# Fitting a minibinder to a PIN domain protein

A protein surface that mixes nonpolar side chains with charged ones poses a chemical problem: a binder gains by shielding the first kind from water, but pays for burying the second without a partner. The site considered here is such a surface, formed mostly by helices and loops of a predicted nucleic acid-binding, PIN domain protein from Eggerthellaceae.

Target sequence: MSRVLIDTNIWVDIVLNRPNHVAESKCAVMACFDQGDEVLVPATSLKDIFYFAAKSAGADAGYAAVGLVLEIATIVQVDELVCRNALSLERPDYEDGIVSACALAEQASAIVTRDAASFNDLPIPKYSPAEFLAVRGYEPVSV

The binder had 63 residues and met the target with two helices and the loop between them.

Starting sequence: MTREEARREVLRLIRRHKRALRFFQKLLETGNFVATSGEGLKRKIERRKKIIKELEKLYEALS

Predicted starting complex, target first:
């Protein structure tokens, strides 16, 4: 049984119905559930999800987006230890350090993200949605 | 594995299947079919409902 961390940009694809990304991002999450993976999201991603949804369609949309993610994902705690570990990882962006520290703490078997470079040298496989679907044996979305 | 550990694991599985169910129901509700048909989504939903029901029976049996 594996745990898959779904990065913030994938959730934003889904909640904003972003053209060119949403289909693959939804399929990646569907593949996790089909295969019995635990779908993880760091607690700090929720504020980013709110921000982007609220910026796009107002505060009500922001709360609806967060509510959706809370209904379907397992929230990874961001406690003091995660914050300290994130600092020691020295990622160019501290937020990516938080995501990395969460993935390590949960022993995630994969990170699904559109920004794999954010996680360079981390000992966890990183996949775009399309790469994740391919590795898990799914057909490309537009076929 | 103790009885209490088994109950916690069963509850975790129930929660995970309920999350999957909510996701599939949302996809069906919105007409947003990805990598499957509407009938395929209905089958995924029904399968999860059955699994959840059996896990809830197991959870009660471990009480």

All structures and binding effects were predicted from computer models of the interface, and none was measured. Each variant was made from the best design so far, called the reference, and compared with it.

## The loop and the middle of helix 1

In the computational screen, Asn32 to Glu, in the binder's loop, was predicted to leave binding about unchanged. Asparagine had only grazed target Asn17 and Lys26. Glutamate formed a salt bridge with that lysine, but binder Leu27 lost its contact with it, so gain and loss may have cancelled. The starting design remained the reference.

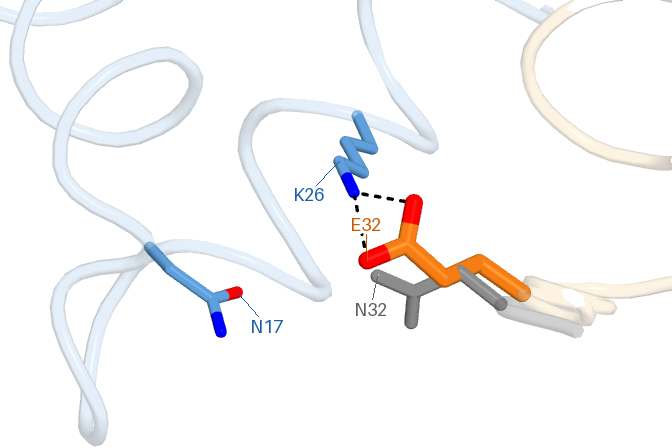
Binder Asn32 to Glu near target Asn17 and Lys26, with the old side chain gray, the new one orange and target residues blue. In every panel, a dashed line is a polar contact in that particular model; some don't hold up in repeat predictions, and the text doesn't count them.

Ala20 to Leu was tried in helix 1, and modelled binding dropped. Alanine had rested against target Phe33, while the leucine variant could not be placed reliably on the target. A methyl group may be all that fits comfortably beside that ring, and alanine stayed.

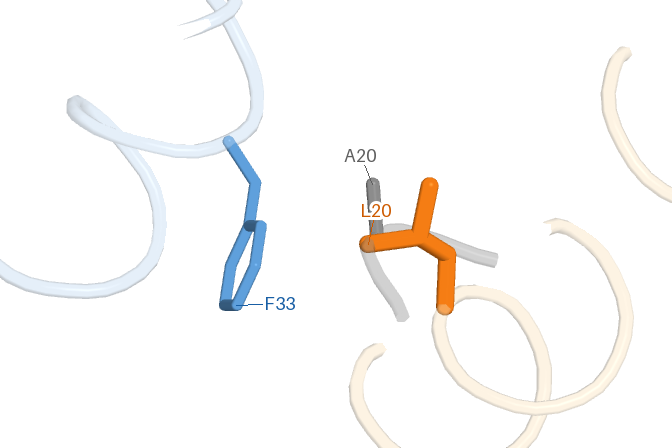
Binder Ala20 to Leu beside target Phe33.

As a result of Phe23 to Leu, a turn further along the helix, predicted affinity decreased. Phenylalanine had covered target Val29, Met30, Phe33 and Ile72. No trustworthy model of the new contacts emerged, but the smaller, branched leucine probably covered this hydrophobic patch less well. The mutation was dropped.

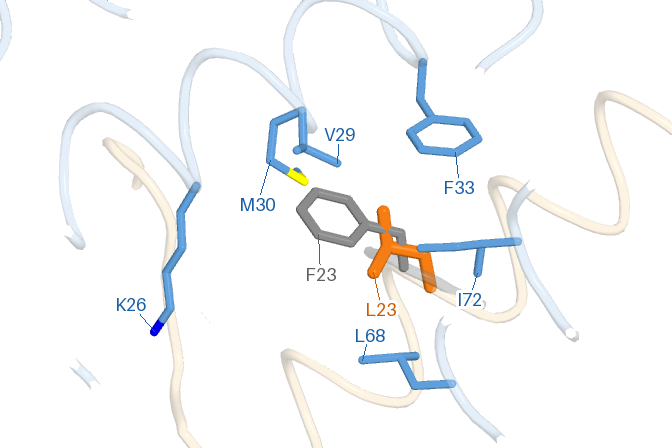
Binder Phe23 to Leu among target Val29, Met30, Phe33 and Ile72.

For Ala35 to Tyr, in the loop, the prediction was a large improvement over the reference. Alanine had reached only target Cys27; tyrosine kept that contact and extended to Leu133, Tyr138, Glu139 and Pro140, near the target's C terminus. Elsewhere, binder Val34 gained a backbone-to-backbone hydrogen bond with target Val141, binder Thr30 a hydrogen bond to target Lys26, and binder Leu27 a contact with target Met30. The ring plausibly filled unused space and settled the surrounding loop. This variant became the reference.

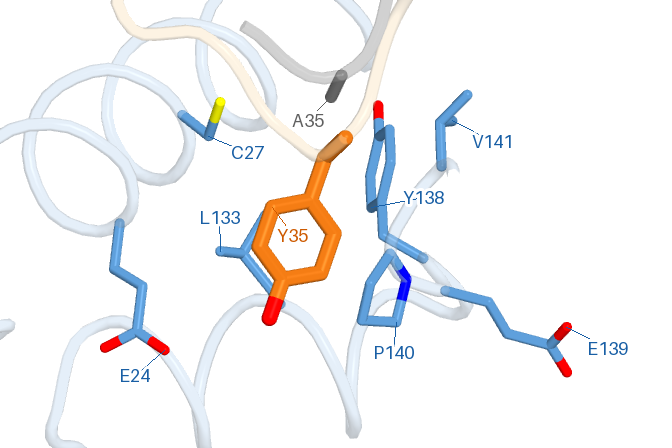
Binder Ala35 to Tyr with target Cys27, Leu133, Tyr138, Glu139 and Pro140.

With Leu27 to Gln, in helix 1, the computed interface was far worse than that of the reference. Leucine had lain against target Lys26 and Met30, and the variant gave no dependable bound structure. Methionine and the hydrocarbon stem of lysine offer a nonpolar surface, where an amide would presumably shed water without compensation. Leucine was retained.

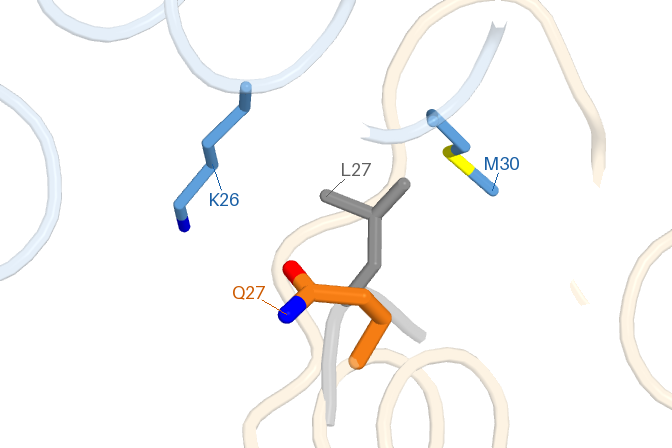
Binder Leu27 to Gln beside target Lys26 and Met30.

## The charged flank of helix 1 and the loop

The Arg19 to Lys change, in helix 1, was predicted to be roughly neutral and was not kept. Lysine reproduced arginine's contacts with target Phe33 and Ile72 and its hydrogen bond to Thr74, suggesting that either long stem with a charged tip could serve. Binder Arg22 lost a hydrogen bond to the backbone of target Glu71 at no evident cost.

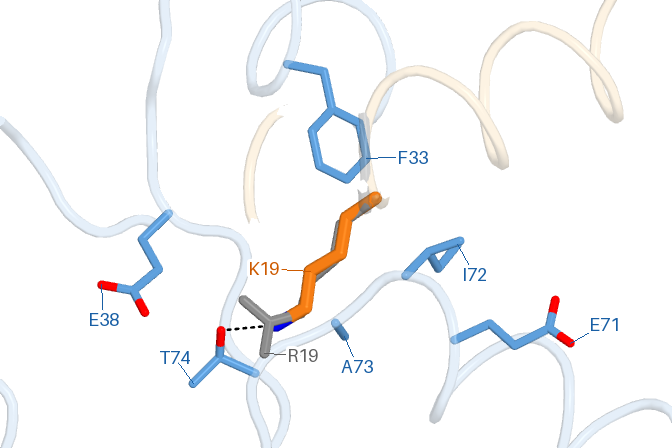
Binder Arg19 to Lys with target Phe33, Ile72 and Thr74.

In the screen, Tyr35 to Arg, in the loop, was predicted to weaken binding greatly. Tyrosine had spanned target Cys27 and the C-terminal residues, whereas the arginine variant's placement was uncertain. Length alone apparently could not replace an aromatic ring on this largely nonpolar surface, even with target Glu139 nearby as a possible charge partner. Tyrosine stayed.

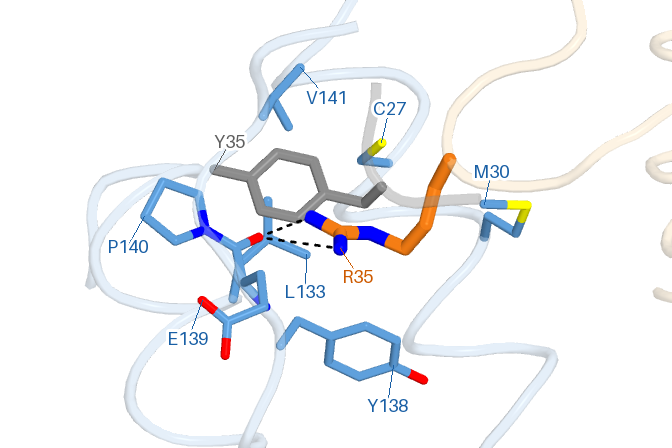
Binder Tyr35 to Arg with target Cys27, Leu133, Tyr138, Glu139 and Pro140.

Val34 to Leu was tried at the neighbouring loop position, and modelled binding held steady. The contact with target Ala23 disappeared, but the hydrogen bond with target Val141 survived. That bond joined two backbones, which may explain why the side chain mattered little. The reference kept valine.

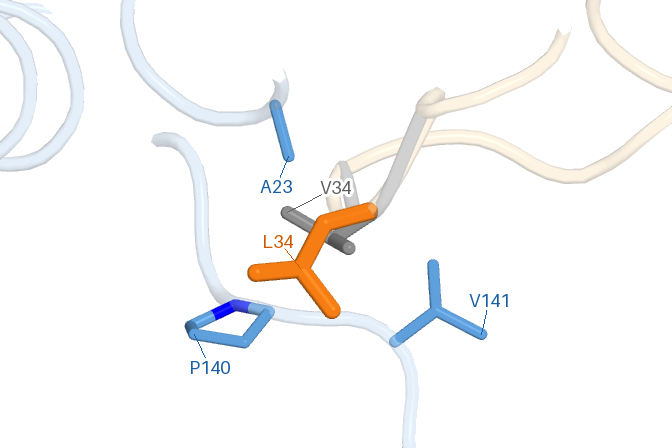
Binder Val34 to Leu near target Ala23, Pro140 and Val141.

After Arg22 to Lys, in helix 1, predicted affinity held, and the reference stood. Arginine had leaned on target Glu71 and donated a hydrogen bond to its backbone. Lysine lay against Glu71 and Ile72 and formed a salt bridge with the glutamate, seemingly an even exchange.

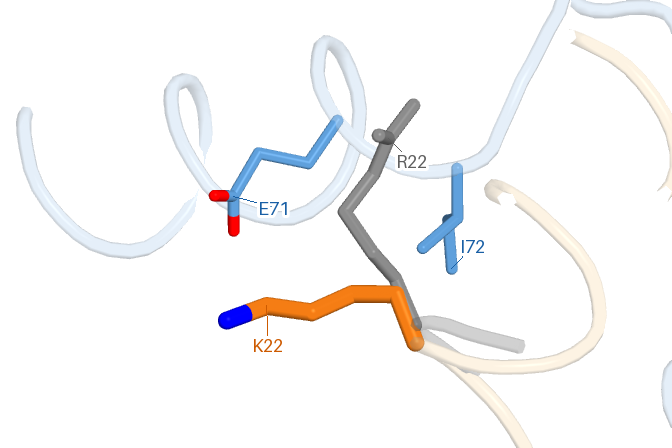
Binder Arg22 to Lys beside target Glu71 and Ile72.

## Toward the ends of the helix 1 face

For Arg16 to Phe, predicted affinity showed a large improvement over the reference. In that reference, arginine had contacted only target Met1. Phenylalanine kept this contact and added target Phe33, Gly36 and Asp37. A flat, rigid ring can lie against both another ring and a stretch of backbone, and here it probably buried more surface without the cost of desolvating a charge. Phe16 was carried forward alongside Tyr35.

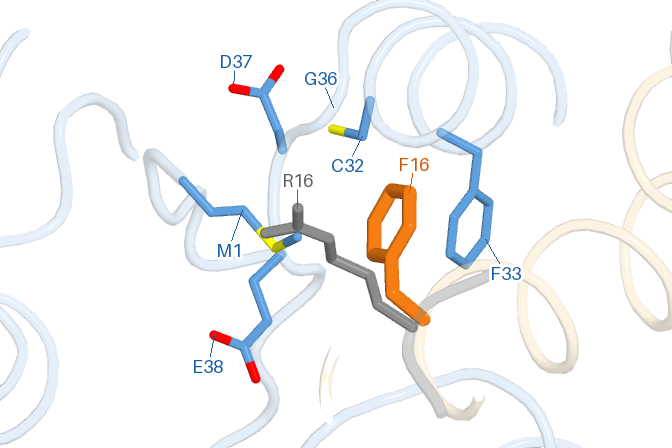
Binder Arg16 to Phe with target Met1, Phe33, Gly36 and Asp37.

With binder Lys26 to Tyr, the computed interface was better than that of the reference. Lysine had touched target Leu68, and tyrosine reached both Leu68 and Ile14, aliphatic residues that likely suited a ring better than a flexible cation. The backbone of binder Gly31 also gained a hydrogen bond to the target's own Lys26. Binder Arg22 traded its hydrogen bond to the backbone of target Glu71 for a salt bridge and met target Ile72, while binder Asn32 left target Ala23. This variant became the reference.

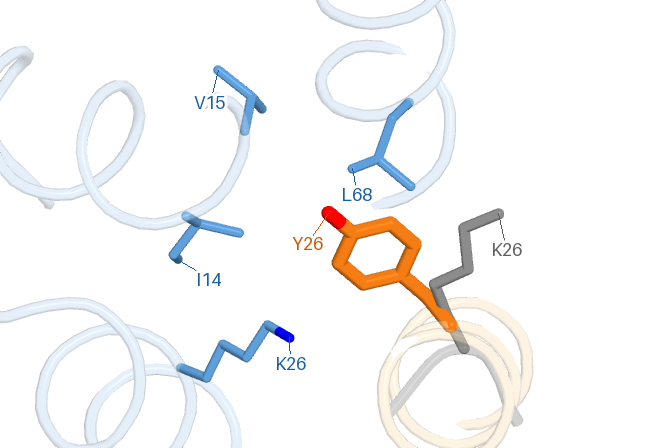
Binder Lys26 to Tyr near target Ile14, Val15, Lys26 and Leu68.

## Helix 2

The Arg48 to Glu change was about neutral for predicted binding and was not adopted. Arginine had only brushed target Phe33 and Asp34, and glutamate made no lasting contact. Some packing shifted along the binder's loop and helix 1, but this position appeared too peripheral for even a charge reversal to matter.

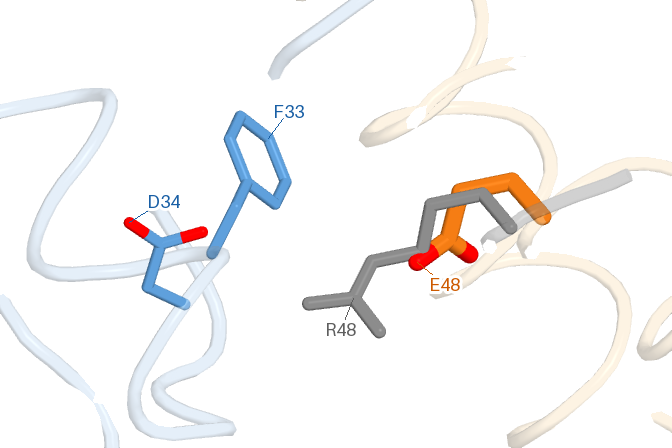
Binder Arg48 to Glu near target Phe33 and Asp34.

In the screen, Gly38 to Asp was predicted to leave binding essentially unchanged. Neither residue engaged the target steadily, so the added carboxylate probably remained in water. Binder Asn32 gained a hydrogen bond to the backbone of target Asn17 without apparent benefit, and glycine stayed.

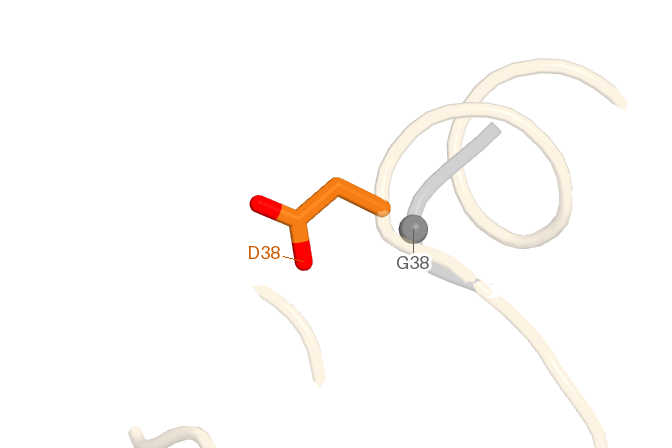
Binder Gly38 to Asp, with no target residue close enough to be drawn.

## Along helix 1 and the adjoining loop

Tyr26 to Ala was tried in helix 1, and modelled binding fell. Alanine lost target Ile14 and scarcely reached Leu68. Since tyrosine outranked both lysine and alanine, its advantage probably came from bridging these hydrophobic residues, beyond any effect of removing a charge. Tyrosine was retained.

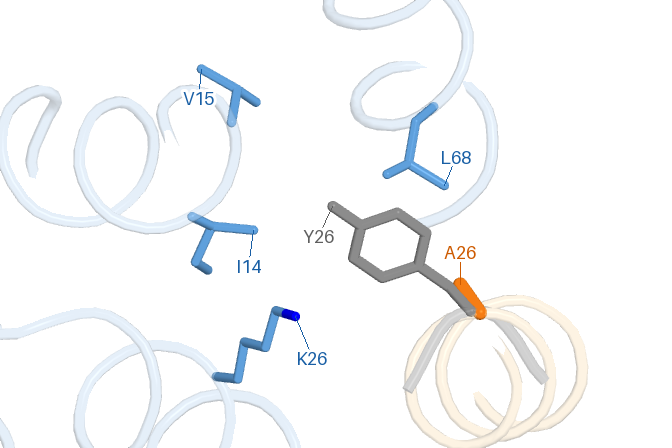
Binder Tyr26 to Ala near target Ile14 and Leu68.

Following Asn32 to Leu, in the loop, expected affinity stayed about level. Asparagine had hydrogen-bonded to target Asn17 and touched Val22; leucine instead settled on target Ala23 and Lys26. Among other shifts, binder Gly31 lost its hydrogen bond and binder Phe16 reached target Glu38. Amide, acidic and hydrocarbon side chains had each found partners from position 32 with no clear preference, so asparagine remained.

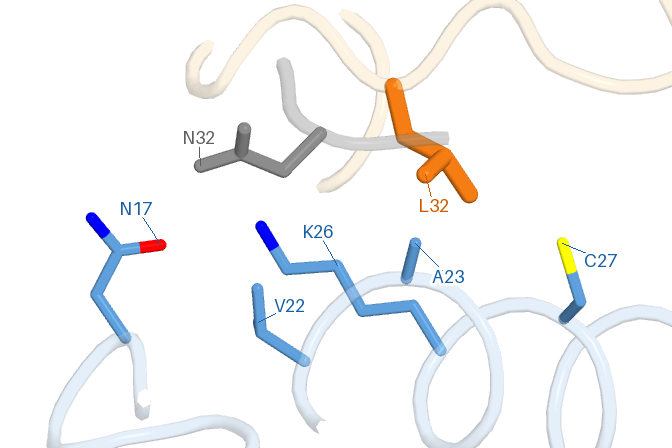
Binder Asn32 to Leu with target Asn17, Val22, Ala23 and Lys26.

For Arg22 to Lys, now in a helix carrying Phe16 and Tyr26, the prediction showed no real departure from the reference. Both side chains lay against target Glu71 and Ile72 and paired with the glutamate's charge. Either cation seemed adequate, and arginine stayed.

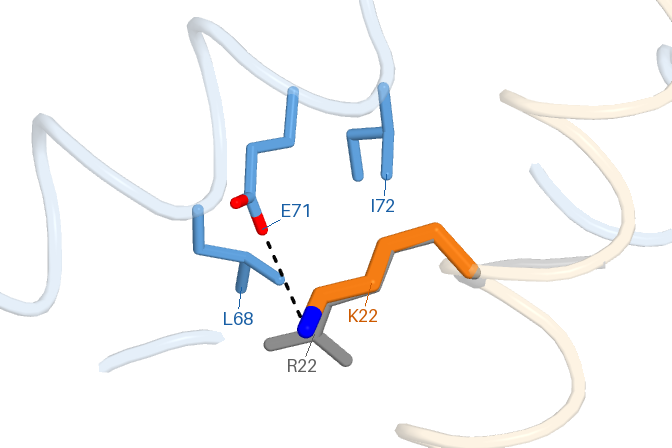
Binder Arg22 to Lys near target Leu68, Glu71 and Ile72.

With Val34 to Leu repeated in the loop of this reference, the computed interface was about equally good. Leucine preserved the contact with target Pro140 and the backbone hydrogen bond with Val141 but gave up Ala23, and binder Arg12 lost touch with target Met1. Neither loss appeared important, and the mutation was not kept.

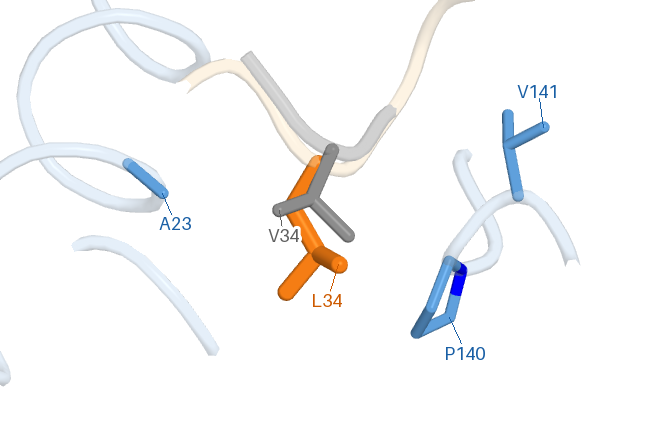
Binder Val34 to Leu beside target Ala23, Pro140 and Val141.

The Phe23 to Tyr change, in the middle of helix 1, was predicted to be neutral. The ring still covered target Val29, Met30, Phe33 and Ile72, while a hydrogen bond to the backbone of target Lys26 replaced packing on that residue. Some surrounding contacts also rearranged. The new bond may only have repaid the cost of taking a hydroxyl out of water, and the reference kept phenylalanine.

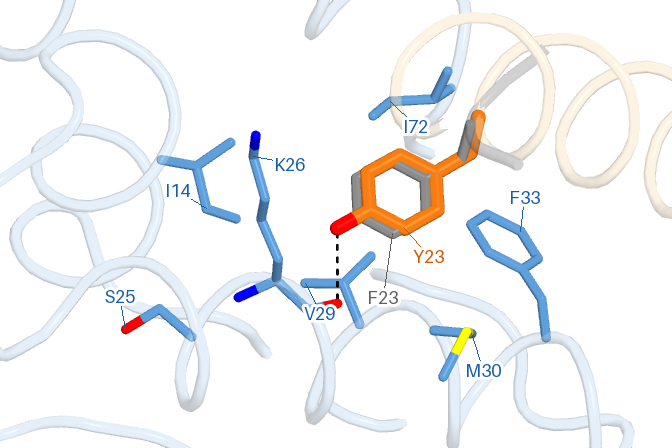
Binder Phe23 to Tyr among target Lys26, Val29, Met30, Phe33 and Ile72.

In the screen, Phe23 to Trp was predicted to leave binding much as it was, and was not adopted. Tryptophan kept phenylalanine's partners, added target Trp11, Ile14 and Leu68, and hydrogen-bonded to the backbone of target Lys26. The contacts do not explain why this wider reach brought no gain. With the aromatic residues ranking alike and leucine falling short, the useful feature seemed to be the ring itself.

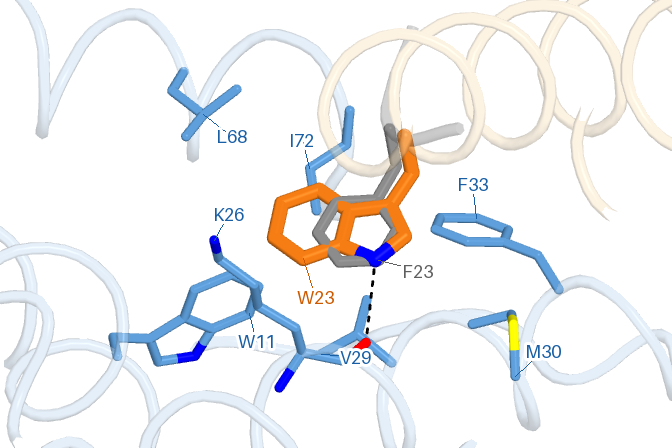
Binder Phe23 to Trp among target Trp11, Lys26, Val29, Met30, Phe33, Leu68 and Ile72.

## The whole interface

The best design combined Ala35 to Tyr, Arg16 to Phe and Lys26 to Tyr. Its predicted binding was far better than that of the start, and its interface was modelled with confidence.

Final sequence: MTREEARREVLRLIRFHKRALRFFQYLLETGNFVYTSGEGLKRKIERRKKIIKELEKLYEALS

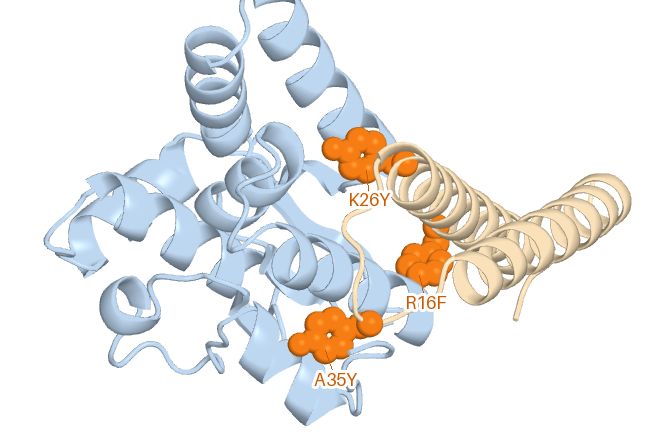
The final complex, with the target pale blue, the binder pale orange and the side chains that differ from the start as orange spheres.

The predictions favored a binder that spread aromatic rings over this target's nonpolar surface. The largest gains came from binder Tyr35, against target Cys27 and the C-terminal segment, and binder Phe16, beside target Met1 and Phe33. Binder Tyr26 added a smaller gain over target Ile14 and Leu68. In the middle of helix 1, the models preferred an aromatic residue at position 23, a small alanine at 20 and a hydrophobic leucine at 27.

Around this core, either arginine or lysine suited binder positions 19 and 22, facing target Thr74 and Glu71, and either valine or leucine at 34 supported the backbone bond to target Val141. Binder positions 32, 38 and 48 tolerated the mutations tried, and added salt bridges or hydrogen bonds did not by themselves improve predicted binding. The predictions argued against extra bulk at binder position 20, a polar side chain at 27, a charged side chain in place of the ring at 16, 26 or 35, and shrinking the ring at 23, 26 or 35 to a smaller aliphatic group.